# Reshaping a minibinder against an Rrf2 family regulator

The target was an Rrf2 family transcriptional regulator, or possibly one domain of it, from Eubacteriales Family XIII. Incertae Sedis. Its binding site combined a glutamate-rich helical surface with strands and loops bearing hydrophobic and basic side chains.

Target sequence: MKISTRGRYAIREMVDLAQHGDNNYTPLKEIAERQDISEKYLESITKVLVREGLLIGKRGKNGGYKLSRDPYAYTVWDVLSILEADDLAPVACLEPDSEKCPRADKCPTVSMWKEWGHLTEEYFSSITIGQLADLPQPFFEGAYI

Starting binder, 71 residues: GLEEEKEKLRRKFEASARENRRKHAKRAREILKRAQEEGEPEEGAAEAASLDKEFLAFMAEQREKLERALQ

Folding the sequences together gives this model.
């Protein structure tokens, strides 16, 4: 399992808004500049986050984006499950829309994959955007999130 | 053994917690999406905040029940 650039950038955007937004609308250009992400790419992510209710957008000169909820109300899992969709499932038969596994009655490994998926969900659900926003920010050369 | 029974309780709690988180997340998103469509996104945020508070209280209570059962 590999977390995509979209997933990583979505988390960084939400953490940035928690750290710098002060519950006000923040222009997308400001977020893009702070995070060193192209504004066009960030816009594509932001549209998904607004559509799914994680961000609120406002038009106009005082507009921009902000978190829709308290930063501690979002888990990392909430963000990744939206941005990564089926890619978080360890195997195809465990994808959210999967209803049948053609090997279900003879697959000796499905319980193992389910357990790994549950461990992963529990880990990401234990971390909130607010917690990440409150950590010291050692984003120097050689350190990535 | 006793440790095996405790582990079964933890796994049952974790499964229930996952389902409850999924249901809550879906409900909060539906409220926020509907409010956005109606042009009232900040009112939706307030409603979702109320649900977040109830959910966190419920989950804290369930975790406390687990901790007592594990003693």

All structures and effects on binding described here came from computation, not experiment. The binder met the target through two helices. Each variant was made from, and compared with, the best design up to that point, called the working design. Swapped residues always belong to the binder.

## 1. Positions 41 and 52

With methionine in place of Pro41 and phenylalanine in place of Asp52, predicted binding was greatly diminished. In the binder's second helix, Pro41 had rested on target Ile56, and Asp52 had formed a salt bridge with target Arg69. Phenylalanine cannot supply that charge, but the variant had no reliable modelled position, and neither swap could be blamed alone.

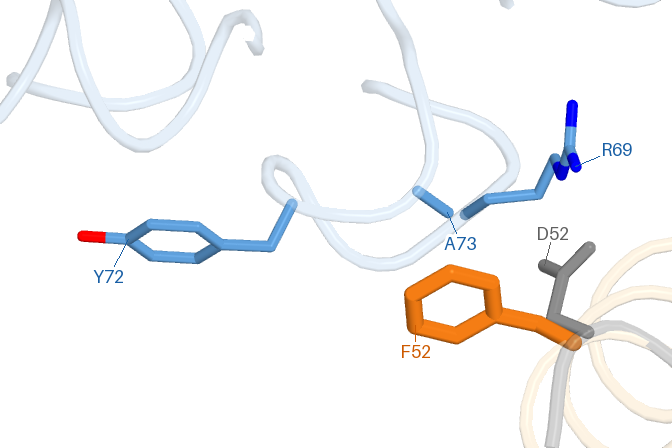
Phenylalanine (orange) in place of Asp52 (gray), overlaid on the earlier pose, with target Arg69, Tyr72 and Ala73 (blue). Only one of the repeated predictions is pictured each time, with dashes for its possible hydrogen bonds; the text goes by what most predictions agree on, which may be fewer bonds.

## 2. Positions 18, 36 and 52

Given lysine in place of Arg18, valine in place of Gln36 and threonine in place of Asp52, the complex was expected to form far less readily. In the first helix, Arg18 had hydrogen-bonded to target His118 and paired with target Glu122, while Gln36 had bonded to the backbone of target Val50. The new arrangement was uncertain, but disturbing these links along with the Asp52 salt bridge may have cost too much.

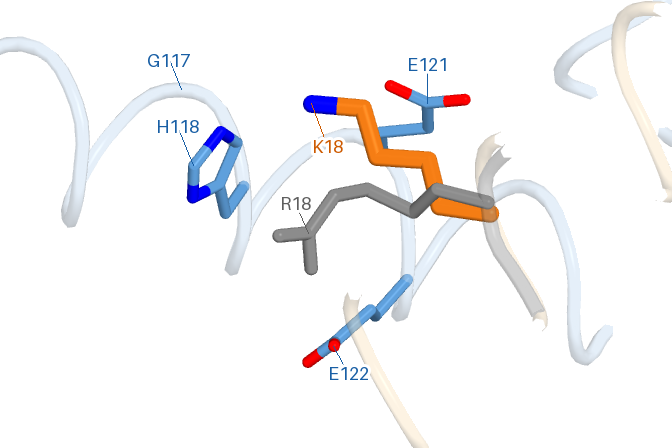
Lysine in place of Arg18, overlaid on the earlier pose near target His118, Glu121 and Glu122.

## 3. Positions 18, 33 and 45

Valine in place of Arg18, leucine in place of Lys33 and serine in place of Ala45 were together predicted to be highly detrimental to binding. Arg18 and Lys33 had paired with target Glu122 and Glu52, respectively. No dependable complex emerged, though losing positive charges opposite acidic residues was a plausible cause.

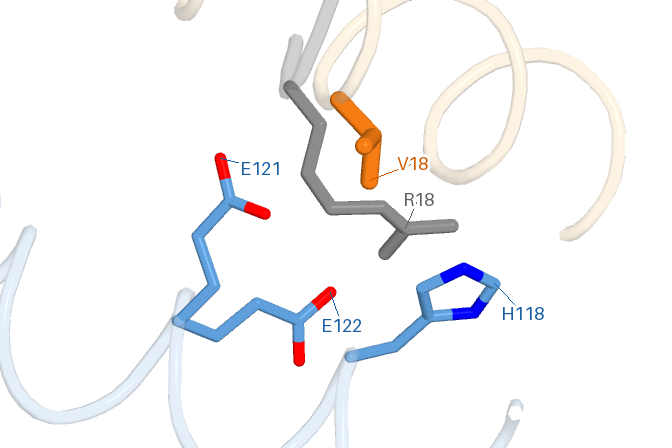
Valine in place of Arg18, overlaid on the earlier pose beside target His118, Glu121 and Glu122.

## 4. Positions 2, 18 and 33

The variant with lysine in place of both Leu2 and Arg18, and glutamate in place of Lys33, showed a large loss of predicted affinity. Leu2 had made no lasting contact with the target. Glutamate at 33 may have repelled target Glu52, although the model could not place the binder firmly enough to show this.

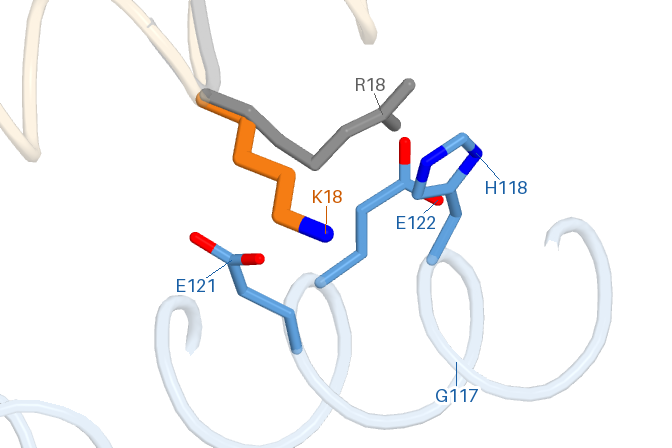
Lysine in place of Arg18, superimposed on the earlier pose with target His118, Glu121 and Glu122.

## 5. Positions 18, 32 and 45

With asparagine in place of Arg18, phenylalanine in place of Leu32 and glutamate in place of Ala45, predicted binding was diminished. Leu32 had lain against target loop residues Gly53, Ser68 and Arg69, where an aromatic ring may have been too bulky. Without a trustworthy structure, the cause stayed open.

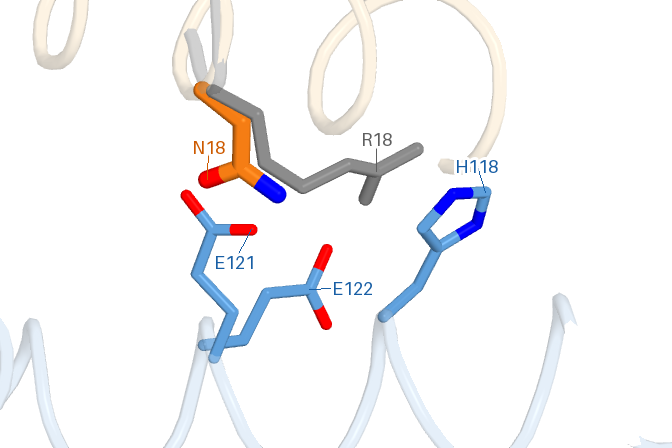
Asparagine in place of Arg18, overlaid on the earlier pose near target His118, Glu121 and Glu122.

## 6. Position 45

Given methionine in place of Ala45, the complex was expected to form far more readily. From the second helix, alanine had only grazed target Ile56 and Ser68, whereas methionine packed against both and against target Lys66. Its long, flexible, nonpolar side chain probably filled space that alanine had left empty.

Elsewhere, binder Arg29 gained packing against target Leu54 and Ile82, while binder Glu42 lost its hydrogen bond to target Tyr25. This variant became the working design.

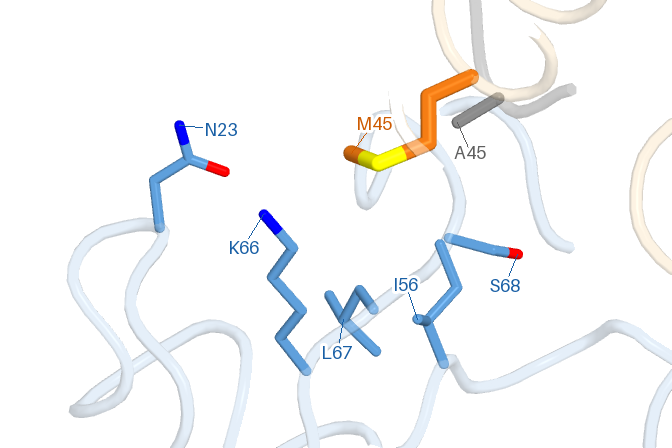
Methionine in place of Ala45, with target Ile56, Lys66 and Ser68.

## 7. Positions 22 and 42

Lysine in place of Arg22 and proline in place of Glu42 were predicted to be strongly detrimental to binding. Arg22 had formed a salt bridge with target Glu121, and Glu42 with target Lys66. Proline removed a charge and might have distorted the second helix, but the new geometry remained unresolved.

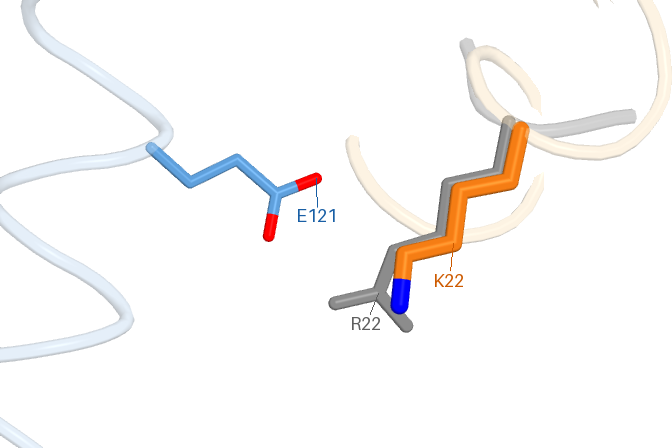
Lysine in place of Arg22, overlaid on the earlier pose beside target Glu121.

## 8. Positions 28 and 36

Tyrosine in place of Ala28 and isoleucine in place of Gln36 brought a large loss of predicted affinity. Ala28 had just reached target Arg69, so tyrosine may have crowded that loop. Isoleucine also lacks the amide with which glutamine can bond to the target backbone. No reliable model was available to check either idea.

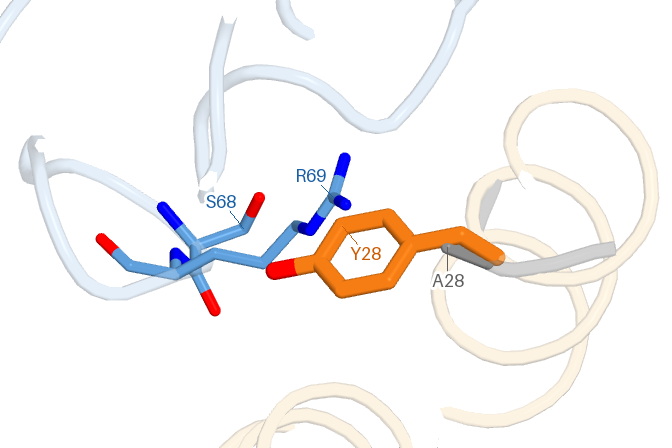
Tyrosine in place of Ala28, superimposed on the earlier pose with target Ser68 and Arg69.

## 9. Positions 28 and 33

With valine in place of both Ala28 and Lys33, predicted binding was enhanced. Val28 packed against target Arg69, which alanine had merely brushed. Val33 still touched target Glu52 but gave up lysine's salt bridge to it and its packing against target Arg51. A modest increase in bulk at 28 may have outweighed these losses, though the swaps were not tested separately. Both entered the working design.

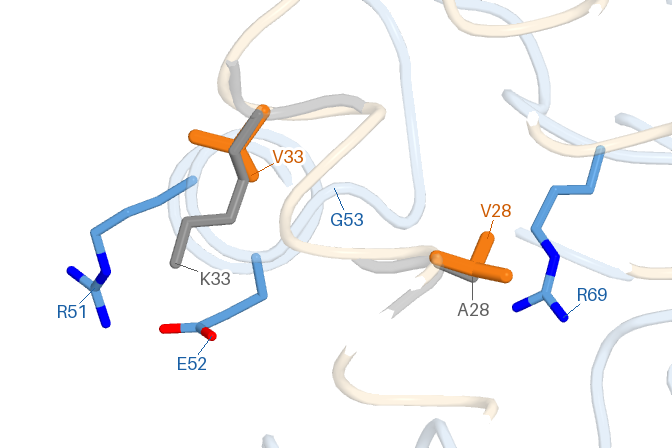
Valines in place of Lys33 and Ala28, with target Arg51, Glu52 and Arg69.

## 10. Positions 18 and 32

Given asparagine in place of Arg18 and valine in place of Leu32, the complex was expected to form about as readily. Asn18 kept contact with target Glu121 but lost the links to target His118 and Glu122. Val32 stayed against target Ser68 and traded target Arg69 for Gly53 and Ile56. Arg18 thus seemed dispensable in this setting, but the working design stayed unchanged.

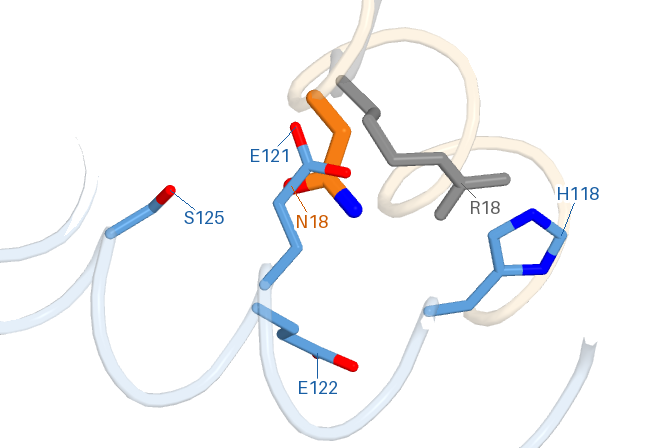
Asparagine in place of Arg18, with target His118, Glu121, Glu122 and Ser125.

## 11. Position 52

Tryptophan in place of Asp52 was predicted to be highly detrimental to binding. The aspartate had paired with target Arg69 and rested against target Ala73. The variant could not be positioned with confidence, but lost charge, excess bulk or both were likely reasons.

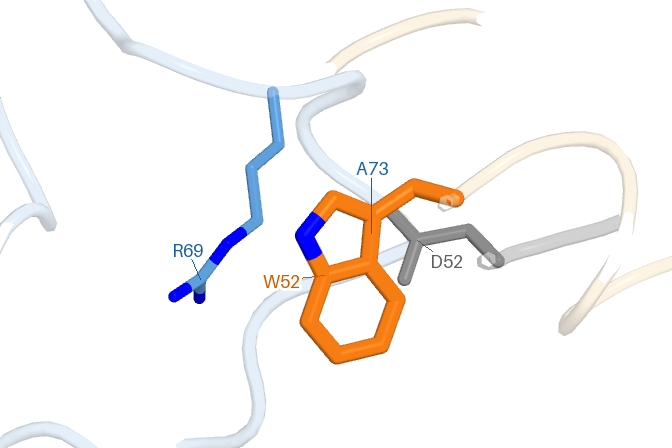
Tryptophan in place of Asp52, with target Arg69 and Ala73.

## 12. Positions 18, 21 and 22

Lysine in place of Arg18, glutamine in place of Arg21 and serine in place of Arg22 produced a large loss of predicted affinity. The arginines had engaged target His118, Glu121, Glu122 and Ser125, and none of their replacements held a stable contact. Releasing this acidic helix apparently cost more than was recovered elsewhere, such as by a restored hydrogen bond from binder Glu42 to target Tyr25.

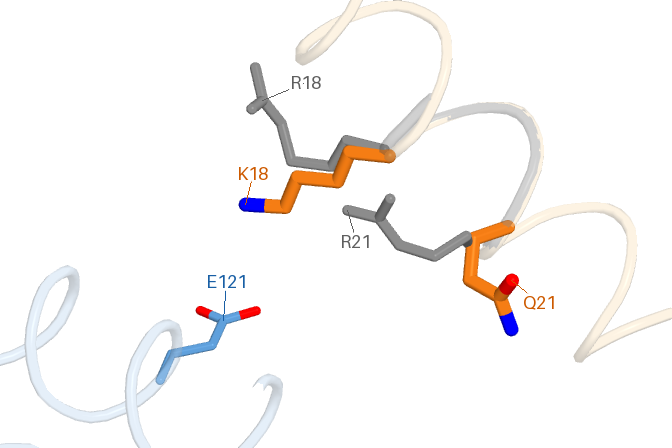
Lysine in place of Arg18 and glutamine in place of Arg21 near target Glu121, with the old binder overlaid on the new pose.

## 13. Positions 29 and 45

With methionine in place of Arg29 and glutamine in place of Met45, predicted binding was sharply diminished. Met29 packed against target Leu54, Asp78 and Ile82 but lacked the salt bridge to target Glu52. Gln45 kept target Ile56 and bonded to the backbone of target Ser68, yet target Lys66 lost both its packing with position 45 and its salt bridge to binder Glu42. The new contacts seemingly could not repay these losses.

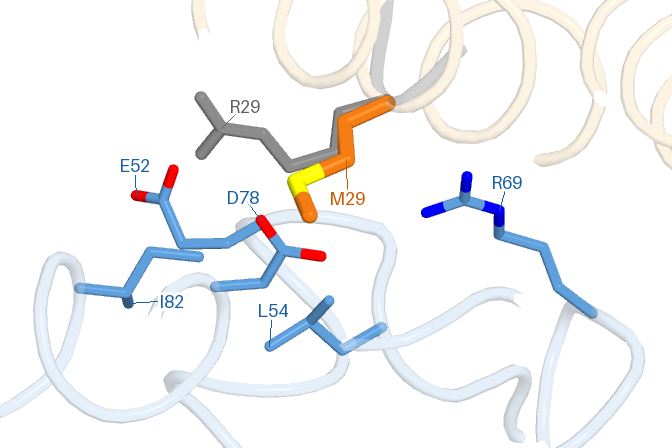
Methionine in place of Arg29, with target Glu52, Leu54, Asp78 and Ile82.

## 14. Positions 32, 36 and 45

Given isoleucine in place of Leu32, methionine in place of Gln36 and histidine in place of Met45, the complex was expected to form far less readily. Ile32 retained leucine's contacts. Met36 lay against target Ile56 but lost glutamine's hydrogen bond, by then directed to the backbone of target Gly57. His45 touched target Ser68 and Arg69, leaving target Ile56 and Lys66. Either loss along the strands could have contributed.

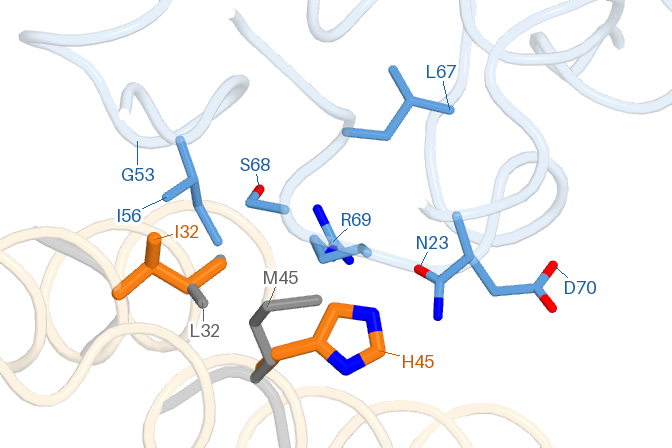
Histidine in place of Met45 and isoleucine in place of Leu32, with target Gly53, Ile56, Ser68 and Arg69.

## 15. Position 52

Glutamate in place of Asp52 was predicted to be strongly detrimental to binding. It kept both the salt bridge to target Arg69 and the packing against target Ala73, so the contacts did not explain the result. Even a swap that preserved charge and added a single methylene group could carry a large computed cost.

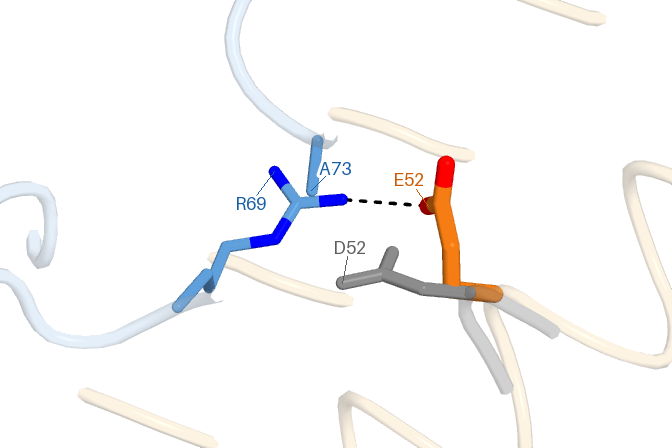
Glutamate in place of Asp52, with target Arg69 and Ala73.

## 16. Positions 21, 29 and 32

Lysine in place of Arg21, tryptophan in place of Arg29 and threonine in place of Leu32 gave a large loss of predicted affinity. Arg29 had suited a mixed surface, pairing with target Glu52 while lying against target Leu54 and Ile82. Tryptophan cannot do both jobs, but with the binder's placement uncertain, the other swaps remained possible causes.

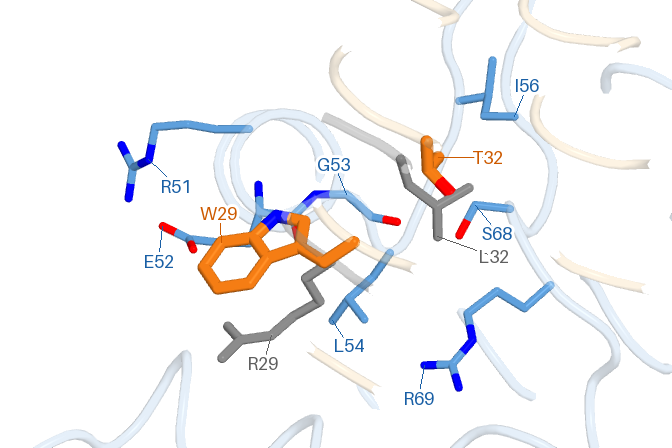
Tryptophan in place of Arg29 and threonine in place of Leu32, with target Glu52, Leu54, Ser68 and Arg69.

## 17. Positions 14, 18 and 32

With arginine in place of Glu14, asparagine in place of Arg18 and valine in place of Leu32, predicted binding was enhanced. Glu14 had made only glancing contact with target Glu122, a like charge. Arg14 formed salt bridges with target Glu115 and Glu122 and packed against target His118 and Leu119. Asn18 bonded to the backbone of target His118, and Val32 rested on target Gly53 and Ser68.

The swaps at 18 and 32 had been roughly neutral together in variant 10, so the comparison pointed to Arg14, probably because its charge complemented the acidic helix. All three swaps joined the working design.

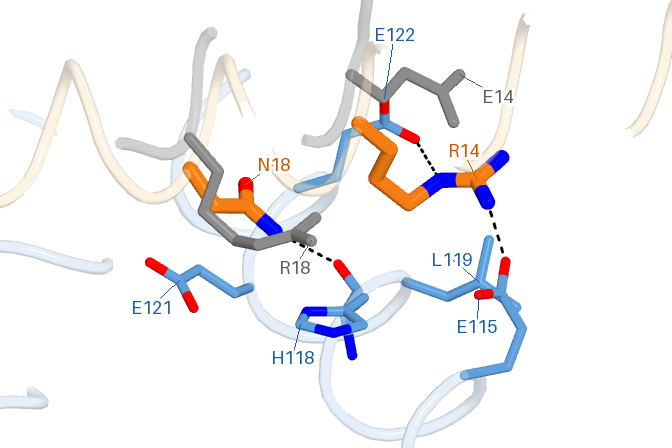
Asparagine in place of Arg18 and arginine in place of Glu14, with target Glu115, His118, Leu119 and Glu122.

## 18. Positions 36 and 45

Given valine in place of Gln36 and arginine in place of Met45, the complex was expected to form less readily. Val36 still touched target Ile56 but lost the hydrogen bond to target Gly57. Arg45 kept methionine's packing partners and bonded to target Asn23, yet brought positive charge close to target Lys66. Repulsion, the missing backbone bond or both may have been responsible.

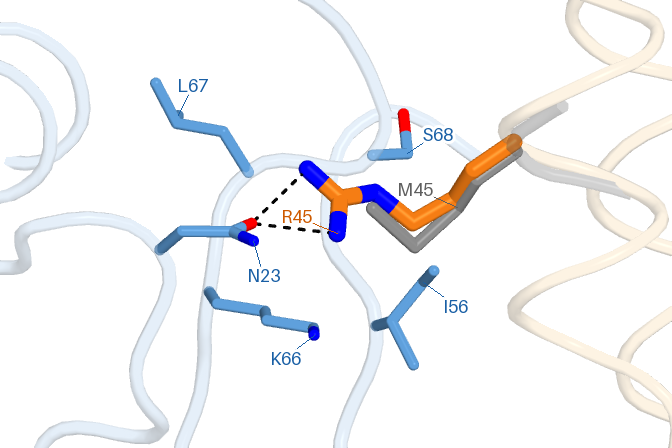
Arginine in place of Met45, with target Asn23, Ile56, Lys66 and Ser68.

## 19. Positions 29, 33 and 36

Lysine in place of both Arg29 and Val33, with valine in place of Gln36, was predicted to be detrimental to binding. Lys29 preserved the salt bridge to target Glu52 but no longer packed against target Leu54 or Ile82. Lys33, like the valine before it, scarcely met the target, and Val36 again lacked the backbone bond. The losses at 29 and 36 were the likelier causes.

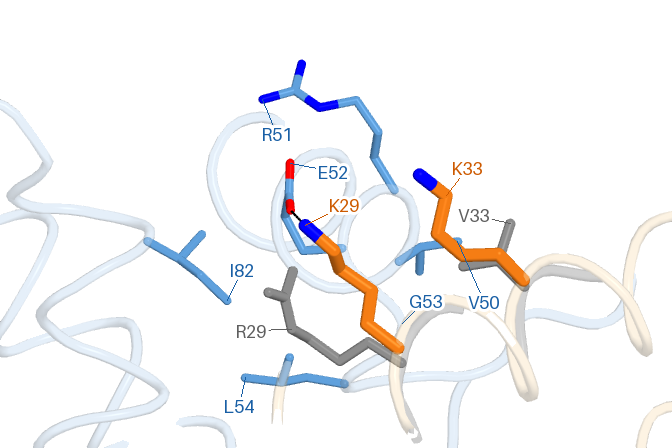
Lysines in place of Arg29 and Val33, with target Arg51, Glu52, Leu54 and Ile82.

## What the target wants from a binder

Variant 17 was the best design overall, with far better predicted binding than the start. It carried arginine at 14, asparagine at 18, valine at 28, 32 and 33, and methionine at 45.

Final sequence: GLEEEKEKLRRKFRASANENRRKHAKRVREIVVRAQEEGEPEEGMAEAASLDKEFLAFMAEQREKLERALQ

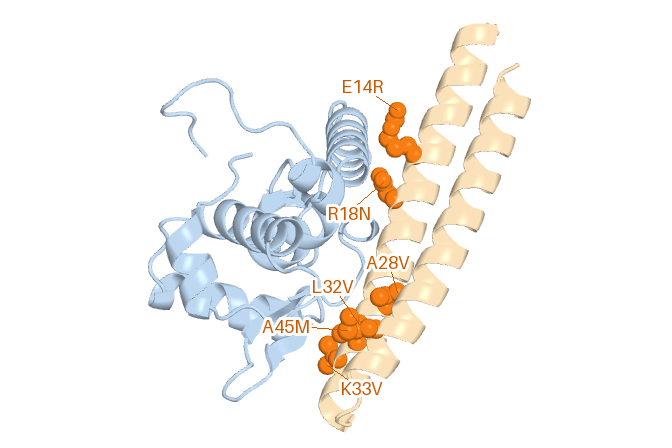
The whole final complex, with the target in pale blue, the binder in pale orange and side chains that differ from the start as orange spheres.

Along the target's acidic helix, the predictions favored binder arginines: Arg14 between target Glu115 and Glu122, Arg22 opposite target Glu121, and Arg21 against target Ser125. Position 18 could accept asparagine, at least alongside Val32.

Over the strands and loops, they favored nonpolar side chains of moderate size. The clearest case was binder Met45 against target Ile56, Lys66 and Ser68, while the valines were supported only in combination. The preferred design also kept binder Arg29 for both charge and packing, Gln36 for its bond to the target backbone, Glu42 opposite target Lys66, and Asp52 opposite target Arg69.

The predictions argued most directly against replacing binder Asp52, even with glutamate. On the weaker evidence of combined swaps, they also disfavored aromatic rings at 28, 29 and 32, polar or charged residues at 45, nonpolar residues at 36, and removing the arginines at 18, 21 and 22 together.